The surface to be bound on this target mixes characters at close quarters. Greasy patches, including two tryptophans and a leucine, lie among acidic and basic side chains, so a binder has to cover apolar surface while placing each of its own charges beside an opposite one. The target is a DUF2493 domain-containing protein from Actinomycetes, and the binder is a nanobody of 125 residues that meets it with its three variable loops (CDRs). Every structure here is a computed model, and every change in binding is read from how a structure prediction model rates the variant's interface, not from a measurement.

Target sequence: MTTPRVLVTGSRTWTDTTVIRDALAKIWQWRPDTVLVTGACPRGADRLAEECWTHWGGQIEQWLADWDRHGRAAGFRRNEHMVAAGADYCLAFIHDNSRGATHCAQAAQRAGIHTVIHRNCHSSTTKD

Starting nanobody sequence: QVQLQESGGGLVQPGGSLRLSCAASGFTISNGVMGWFRQAPGKEREFVAASLVSRGTTNYADSVKGRFTISTDNAKNTVYLQMNSLNSGDTAVYYCAAVRDGRVHYSNPEYYDYWGQGTQVTVSS

Predicted complex (target, then binder):
């Protein structure tokens, strides 16, 4: 029996904890032994997802981007390596068409990973 | 080229305290994981503590929890290991280690790409 892996990708500007928690809760109900795989970003979707999953007692796996060596390309390279390591699902949390999160979600889809995309945009979100 | 330089080792009495430092060059510590390992004579290199620096996340070996604290000063590009309540089992060469890309494995020395030369800590009465 193989331990499931769920890849989380998302914008560094993502702040909606409720969307992340609700998506993760579905995975938790299915298999709480799932390893949550992230890019270890200090803010945004990665941080919020890690906090939620570890609060429930889940295991996480983090992947570093080599910013010192690859600069702006580091995140894209790290995303490709994470996807190549494989996952059962990808959860993407994309704010304002973040290039890094979009790239990772697209790479997961090309690799045949079942990918669920949540989008959030700047808006004057008072009711119409 | 990444270089790690430990300092602060020495002789200390049981129950005493010591602070180790590791200055990094060629690598921005907030982009990676910094770790401390130790090796006593005749033993394998053993995990002590690690930090995913950008997150401030810390991990400790069970044998040092509550006694040792890893911390960083990003402006000085330096990681520290504050060691309190030392006992003879803490006598070892302490190594600073780093990794800046790939899958994180805090306690596995094979996943750290860069190592300092080590600093000796001796706990004796």
């Amino acid at each position: 029996m193989t331990t499931p892996r769920v890849l989380v990708t998302g914008s560094r500007t993502w702040t909606d904890t409720t969307v992340i928690r609700d998506a993760l809760a579905k995975i938790w109900q299915w298999r709480p032994d799932t390893v949550l795989v992230t890019g270890a970003c200090p803010r945004g979707a990665d941080r919020l997802a890690e906090e939620c999953w570890t609060h429930w007692g889940g295991q996480i796996e983090q992947w570093l981007a080599d910013w010192d060596r690859h600069g702006r390309a580091a995140g894209f390279r790290r995303n490709e390596h994470m996807v190549a390591a494989g996952a059962d699902y990808c959860l993407a949390f994309i704010h304002d068409n973040s290039r890094g999160a979009t790239h990772c979600a697209q790479a997961a889809q090309r690799a045949g990973i079942h990918t669920v995309i949540h989008r959030n945009c700047h808006s004057s979100t008072t009711k119409d | 080229q990444v270089q790690l330089q430990e300092s602060g080792g020495g002789l200390v009495q049981p129950g005493g305290s010591l602070r180790l430092s590791c200055a990094a060059s060629g690598f921005t510590i907030s982009n990676g994981v910094m770790g401390w390992f130790r090796q006593a004579p005749g033993k394998e290199r053993e995990f002590v503590a690690a930090s995913l620096v950008s997150r401030g996340t810390t991990n400790y070996a069970d044998s040092v929890k509550g006694r040792f604290t890893i911390s960083t000063d990003n402006a000085k590009n330096t990681v520290y290991l504050q060691m309190n309540s030392l006992n003879s089992g803490d006598t070892a060469v302490y190594y600073c280690a780093a990794v800046r890309d790939g899958r994180v494995h805090y306690s596995n020395p094979e996943y750290y790409d860069y190592w300092g030369q080590g600093t000796q800590v001796t706990v004796s009465s």

Residues are numbered sequentially along each chain, so the nanobody numbers follow no antibody scheme. The target's site is built from a strand running from Q59 to W63, the loop just after it (L64 to D66), a helix carrying R47, E50, E51 and T54, and the loop residues A40 and P42. In the starting model, CDR3 of the binder lies along the strand: the backbones of G102 and V104 hydrogen-bond with the backbones of target L64 and Q62, and binder R103 forms a salt bridge with target E61. CDR2 faces the helix and the A40 to P42 loop, while N31 in CDR1 packs against target W67.

Step 1 makes the substitution T57->L in CDR2 of the starting design, and predicted binding is strongly reduced. T57 has no steady contact with the target beforehand, and the variant yields no pose reliable enough to interpret. The contacts therefore cannot explain the drop. The starting design remains the running best, with T57 in place.

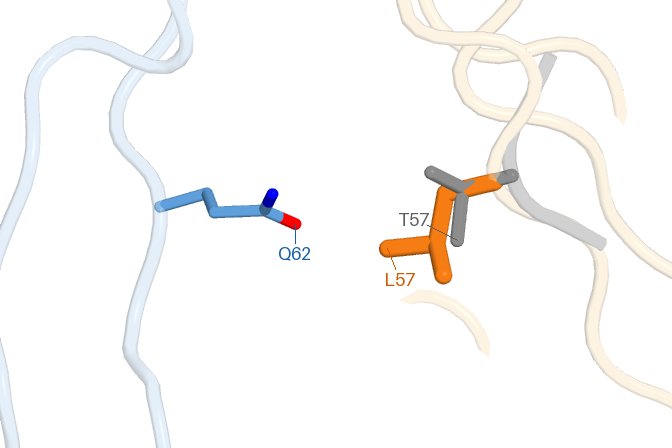
T57->L in CDR2, with the variant laid onto the starting design's pose and target Q62 drawn; the old side chain is gray, the new one orange and the target's residues blue. Throughout, dashed lines are the polar contacts of just the one model drawn; the text counts only contacts that most of the models share.

Step 2 makes R55->S, also in CDR2, and is predicted to strengthen binding. R55 packs on target P42 and R47 and pairs with target E50 in a salt bridge, but it also sits close to the like charge of R47. S55 gives up the salt bridge, still touches P42, and gains a hydrogen bond from its backbone to R47. Relief from the repulsion between two arginines may outweigh the lost ion pair. The rest of the interface shifts too: binder L52 now packs on target A40, V99 packs on L64 and H105 hydrogen-bonds to E61, while T28 loses its hydrogen bond to D68 and R100 its contacts with D66. S55 is carried forward in the new running best.

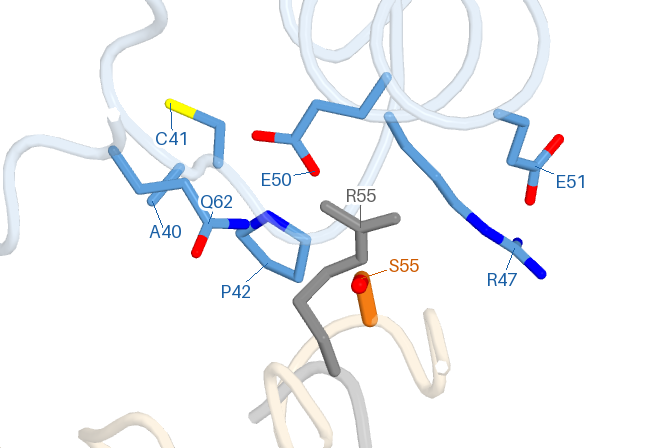
R55->S in CDR2, with target residues A40, C41, P42, R47, E50, E51 and Q62 drawn.

Step 3 makes Y106->L in CDR3, and the modelled interface deteriorates. In the running best, the Y106 ring packs on target I60, in the middle of the strand. L106 loses that contact and only grazes target Q62. Leucine is apolar but smaller, and probably covers too little of the strand to replace the aromatic ring. Y106 stays.

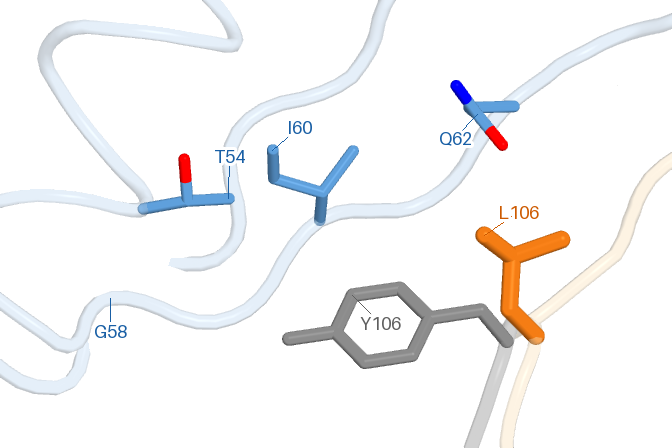
Y106->L in CDR3, with target residues T54, G58, I60 and Q62 drawn.

Step 4 makes L52->R in CDR2 and is predicted to weaken binding by a wide margin. L52 packs on the small apolar A40 of the target; R52 leaves it and lies against L64 instead. Some polar contacts appear elsewhere, among them hydrogen bonds from binder T28 and N31 to target D68 and a salt bridge from R100 to D66. Against these, V33 no longer packs on L64 and H105 loses its contacts with E61. A likely reason is that a long, charged side chain is a poor substitute for leucine against apolar surface. The running best keeps L52.

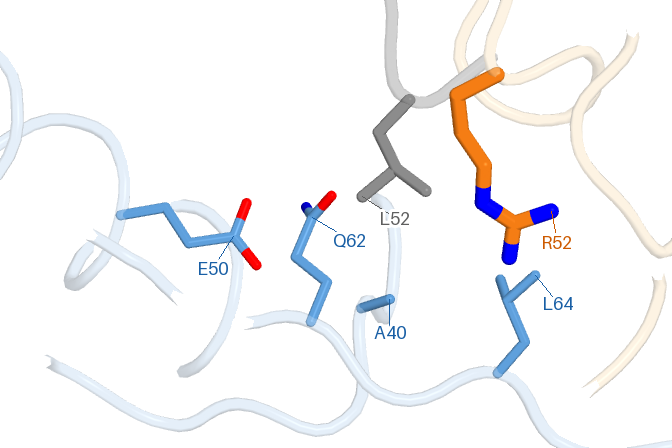
L52->R in CDR2, with target residues A40, E50, Q62 and L64 drawn.

Step 5 makes P109->A toward the end of CDR3, and predicted binding is unchanged. Neither the proline nor the alanine makes a steady contact with the target, which fits a position that has little direct part in the interface. The substitution is not adopted.

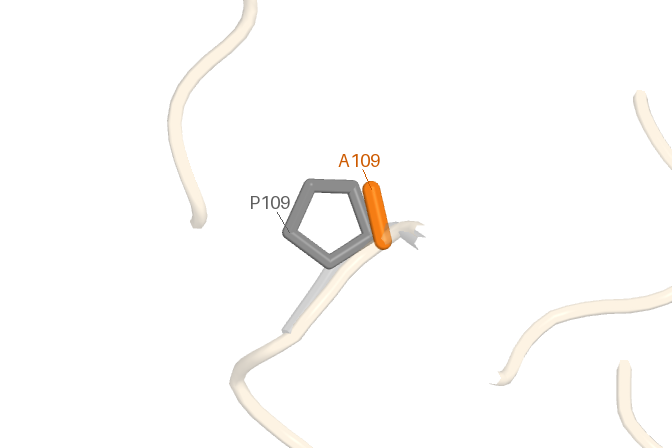
P109->A in CDR3, where no target residue is close enough to be drawn.

Step 6 returns to T57->L, this time on the running best with S55, and is predicted to boost binding. T57 barely reaches target R47, whereas L57 packs on E50 and E51 of the helix. The larger side chain presumably covers the carbon-rich parts of these two glutamates, which a short threonine does not reach. The same substitution fared very differently in the starting design, where R55 was still present, so its predicted value depends on its surroundings, though the contacts do not show how. L57 joins S55 in the new running best.

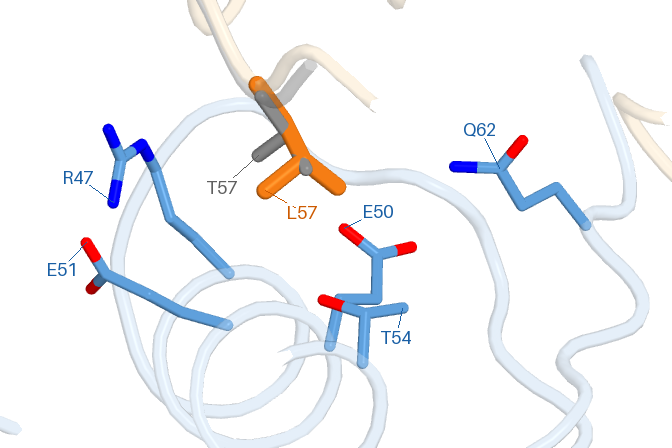
T57->L in CDR2 beside S55, with target residues R47, E50, E51, T54 and Q62 drawn.

Step 7 makes H105->R in CDR3 and is predicted to be neutral. H105 hydrogen-bonds to target Q59 and E61 and packs on E61. R105 exchanges those hydrogen bonds for a salt bridge with E61 and spreads over V35 and Q59 as well, but it also comes close to the positive charge of target R5. The attraction and the repulsion may roughly cancel. H105 is retained.

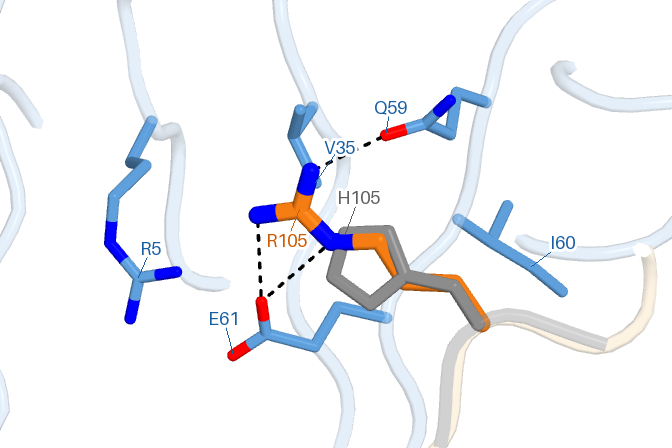
H105->R in CDR3, with target residues R5, V35, Q59, I60 and E61 drawn.

Step 8 makes G102->S in CDR3, and predicted binding is reduced. The backbone hydrogen bonding between residue 102 and target L64 survives the change, so its loss is not the cause. What differs is nearby: binder V104 stops packing on target Q62, while H105 begins to pack on Q59. Even a small added side chain may crowd a stretch of loop that lies this close to the target. G102 stays.

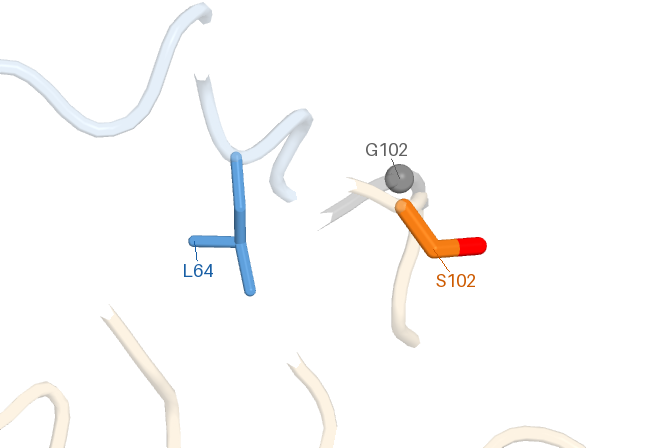
G102->S in CDR3, with target L64 drawn.

Step 9 makes H105->W, and the modelled interface deteriorates badly. W105 keeps a hydrogen bond to target E61 and packs on both E61 and V35, but the hydrogen bond to Q59 is gone. That loss alone is a weak explanation, since R105 lacks the same bond at no predicted cost. The bulk of the rigid double ring may be what this spot accommodates poorly. H105 remains in the running best.

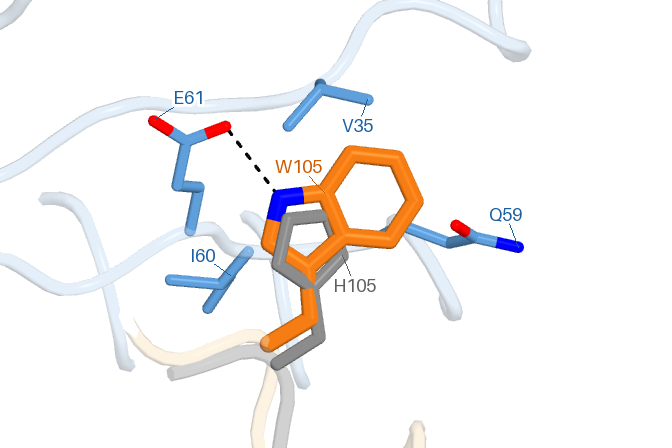
H105->W in CDR3, with target residues V35, Q59, I60 and E61 drawn.

Step 10 makes L52->F in CDR2 and is predicted to be strongly deleterious. F52 leaves target A40 and packs on I60 and Q62 of the strand, and binder N59 loses its contact with target T54. Apolar character is preserved here, so the aromatic ring is probably too large for the place that leucine fills beside A40. L52 is kept.

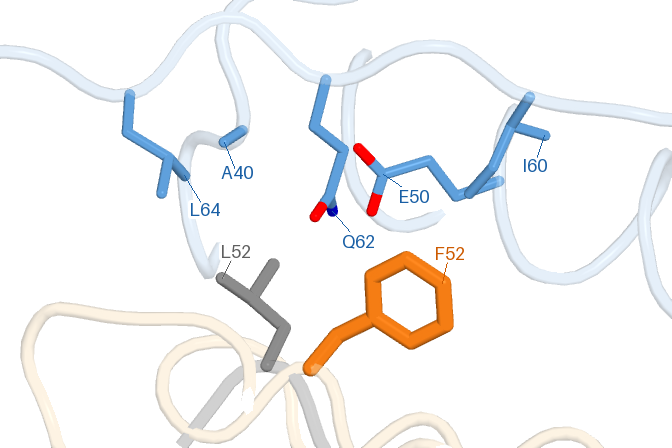
L52->F in CDR2, with target residues A40, E50, I60, Q62 and L64 drawn.

Step 11 makes L52->I, a much subtler change, and it too is predicted to diminish binding greatly. I52 packs on target Q62 and not on A40. Around it, L57 loses E50 and E51, and N59 loses T54, although V104 gains a contact with L64. Isoleucine has the same number of atoms as leucine, so the branching of the side chain, not its size or polarity, is the likely difference. Arginine, phenylalanine and isoleucine all lose the contact with A40, and L52 stays once more.

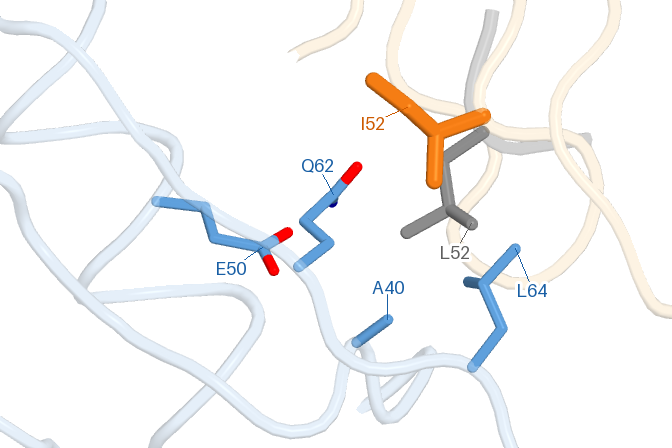
L52->I in CDR2, with target residues A40, E50, Q62 and L64 drawn.

Step 12 makes V99->P at the start of CDR3, and predicted binding falls sharply. P99 still packs on target L64, as V99 does, so the direct contact does not account for the result. Other contacts move: binder V33 leaves L64, L52 trades A40 for Q62, and S55 trades its packing on P42 for a hydrogen bond to E50. Proline's rigid backbone may force the loop into a less suitable shape. V99 is retained.

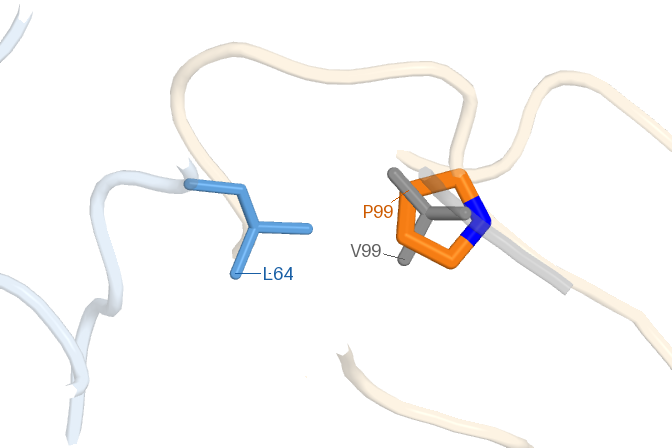
V99->P in CDR3, with target L64 drawn.

Step 13 makes N59->S, just beyond L57 in the sequence, and is predicted to weaken binding. N59 packs on target T54 in the helix; S59 makes no steady contact with the target. The shorter side chain probably falls short of the helix. N59 stays.

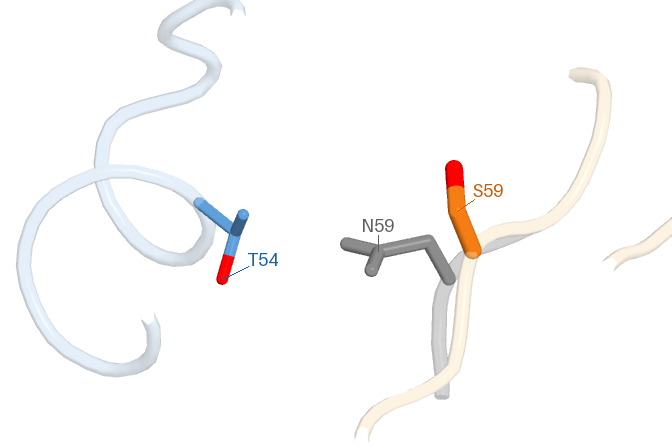
N59->S, with target T54 drawn.

Step 14 makes L57->I in CDR2, and a large loss of predicted binding follows. I57 still packs on target E50 and E51, yet N59 loses its contact with T54 and Y106 its contact with I60. With size and polarity nearly the same, the side chain's altered branching may disturb the neighboring contacts, as seems possible at position 52. The running best keeps L57.

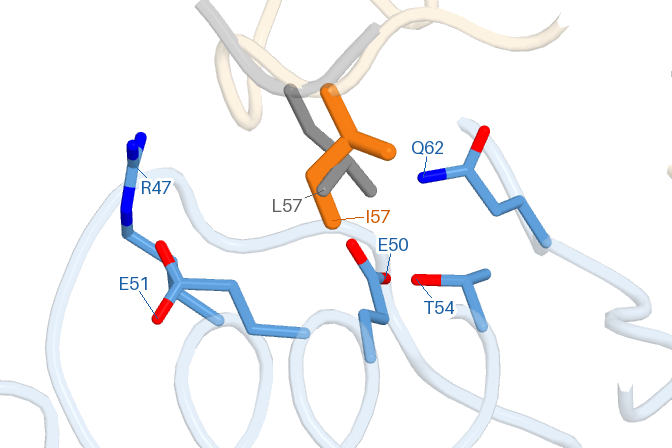
L57->I in CDR2, with target residues R47, E50, E51, T54 and Q62 drawn.

Step 15 makes D101->Y in CDR3, and the modelled interface improves. D101 packs on target D66 while holding a like charge close to it. Y101 keeps the packing without the negative charge, so reduced repulsion is the simplest explanation. Y101 is carried forward.

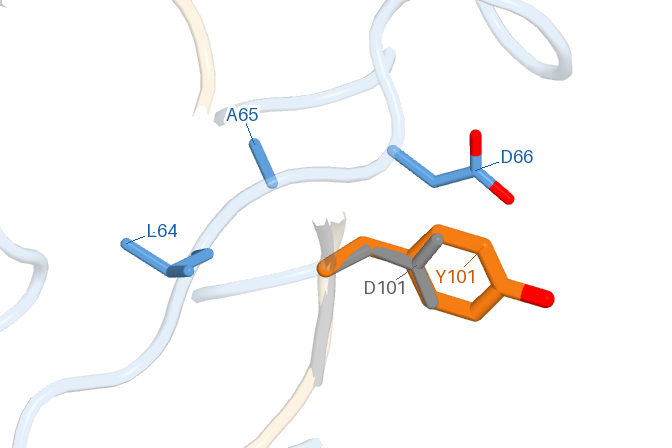
D101->Y in CDR3, with target residues L64, A65 and D66 drawn.

The overall best design therefore carries R55->S, T57->L and D101->Y, and its binding is predicted to be far stronger than that of the starting nanobody. The model of its interface is a confident one, but whether the protein really binds is unknown.

Final nanobody sequence: QVQLQESGGGLVQPGGSLRLSCAASGFTISNGVMGWFRQAPGKEREFVAASLVSSGLTNYADSVKGRFTISTDNAKNTVYLQMNSLNSGDTAVYYCAAVRYGRVHYSNPEYYDYWGQGTQVTVSS

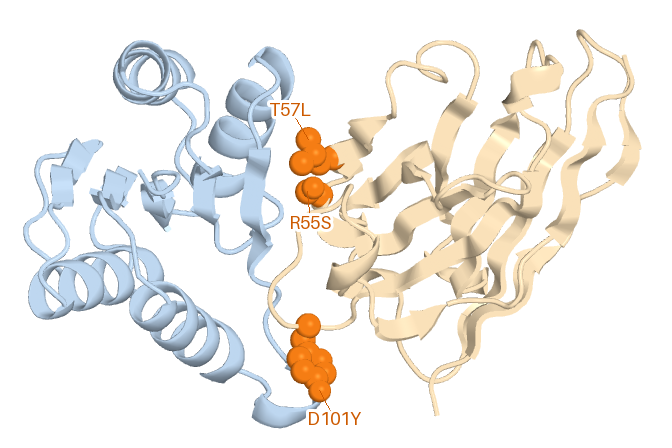
The whole final complex, with the target in pale blue, the binder in pale orange and the side chains that differ from the starting design shown as orange spheres.

For this target, the predictions favor a binder whose CDR3 lies along the strand from Q59 to W63 and the loop after it. Binder G102 and V104 hold the backbone hydrogen bonds to L64 and Q62, and position 102 is best left as glycine. R103 pairs with target E61 and packs on W63, despite lying near R5; this position is untested, so its importance is inferred from the model alone. Position 106 favors an aromatic ring over I60. Position 105 tolerates histidine or arginine near E61, but not tryptophan. Valine is preferred to proline at 99, beside L64.

On the CDR2 side, position 52 calls for leucine specifically: a charged, an aromatic and a differently branched side chain are all predicted to cost a great deal, and all lose A40. Leucine is also favored at 57, against the helix glutamates, but only the version with S55 shows the benefit, and isoleucine does not substitute for it. Asparagine at 59 is preferred to serine for reaching T54.

Like charges deserve particular caution. The predictions favor a small, uncharged serine near target R47 and an uncharged tyrosine near D66, in place of residues that repeat the target's own charge. This is a tendency, not a rule, because R105 sits near R5 without a predicted penalty while it also pairs with E61. Finally, a contact that survives a substitution is no guarantee of a good interface: P99, S102 and I57 all keep their main contacts and are still predicted to bind less well.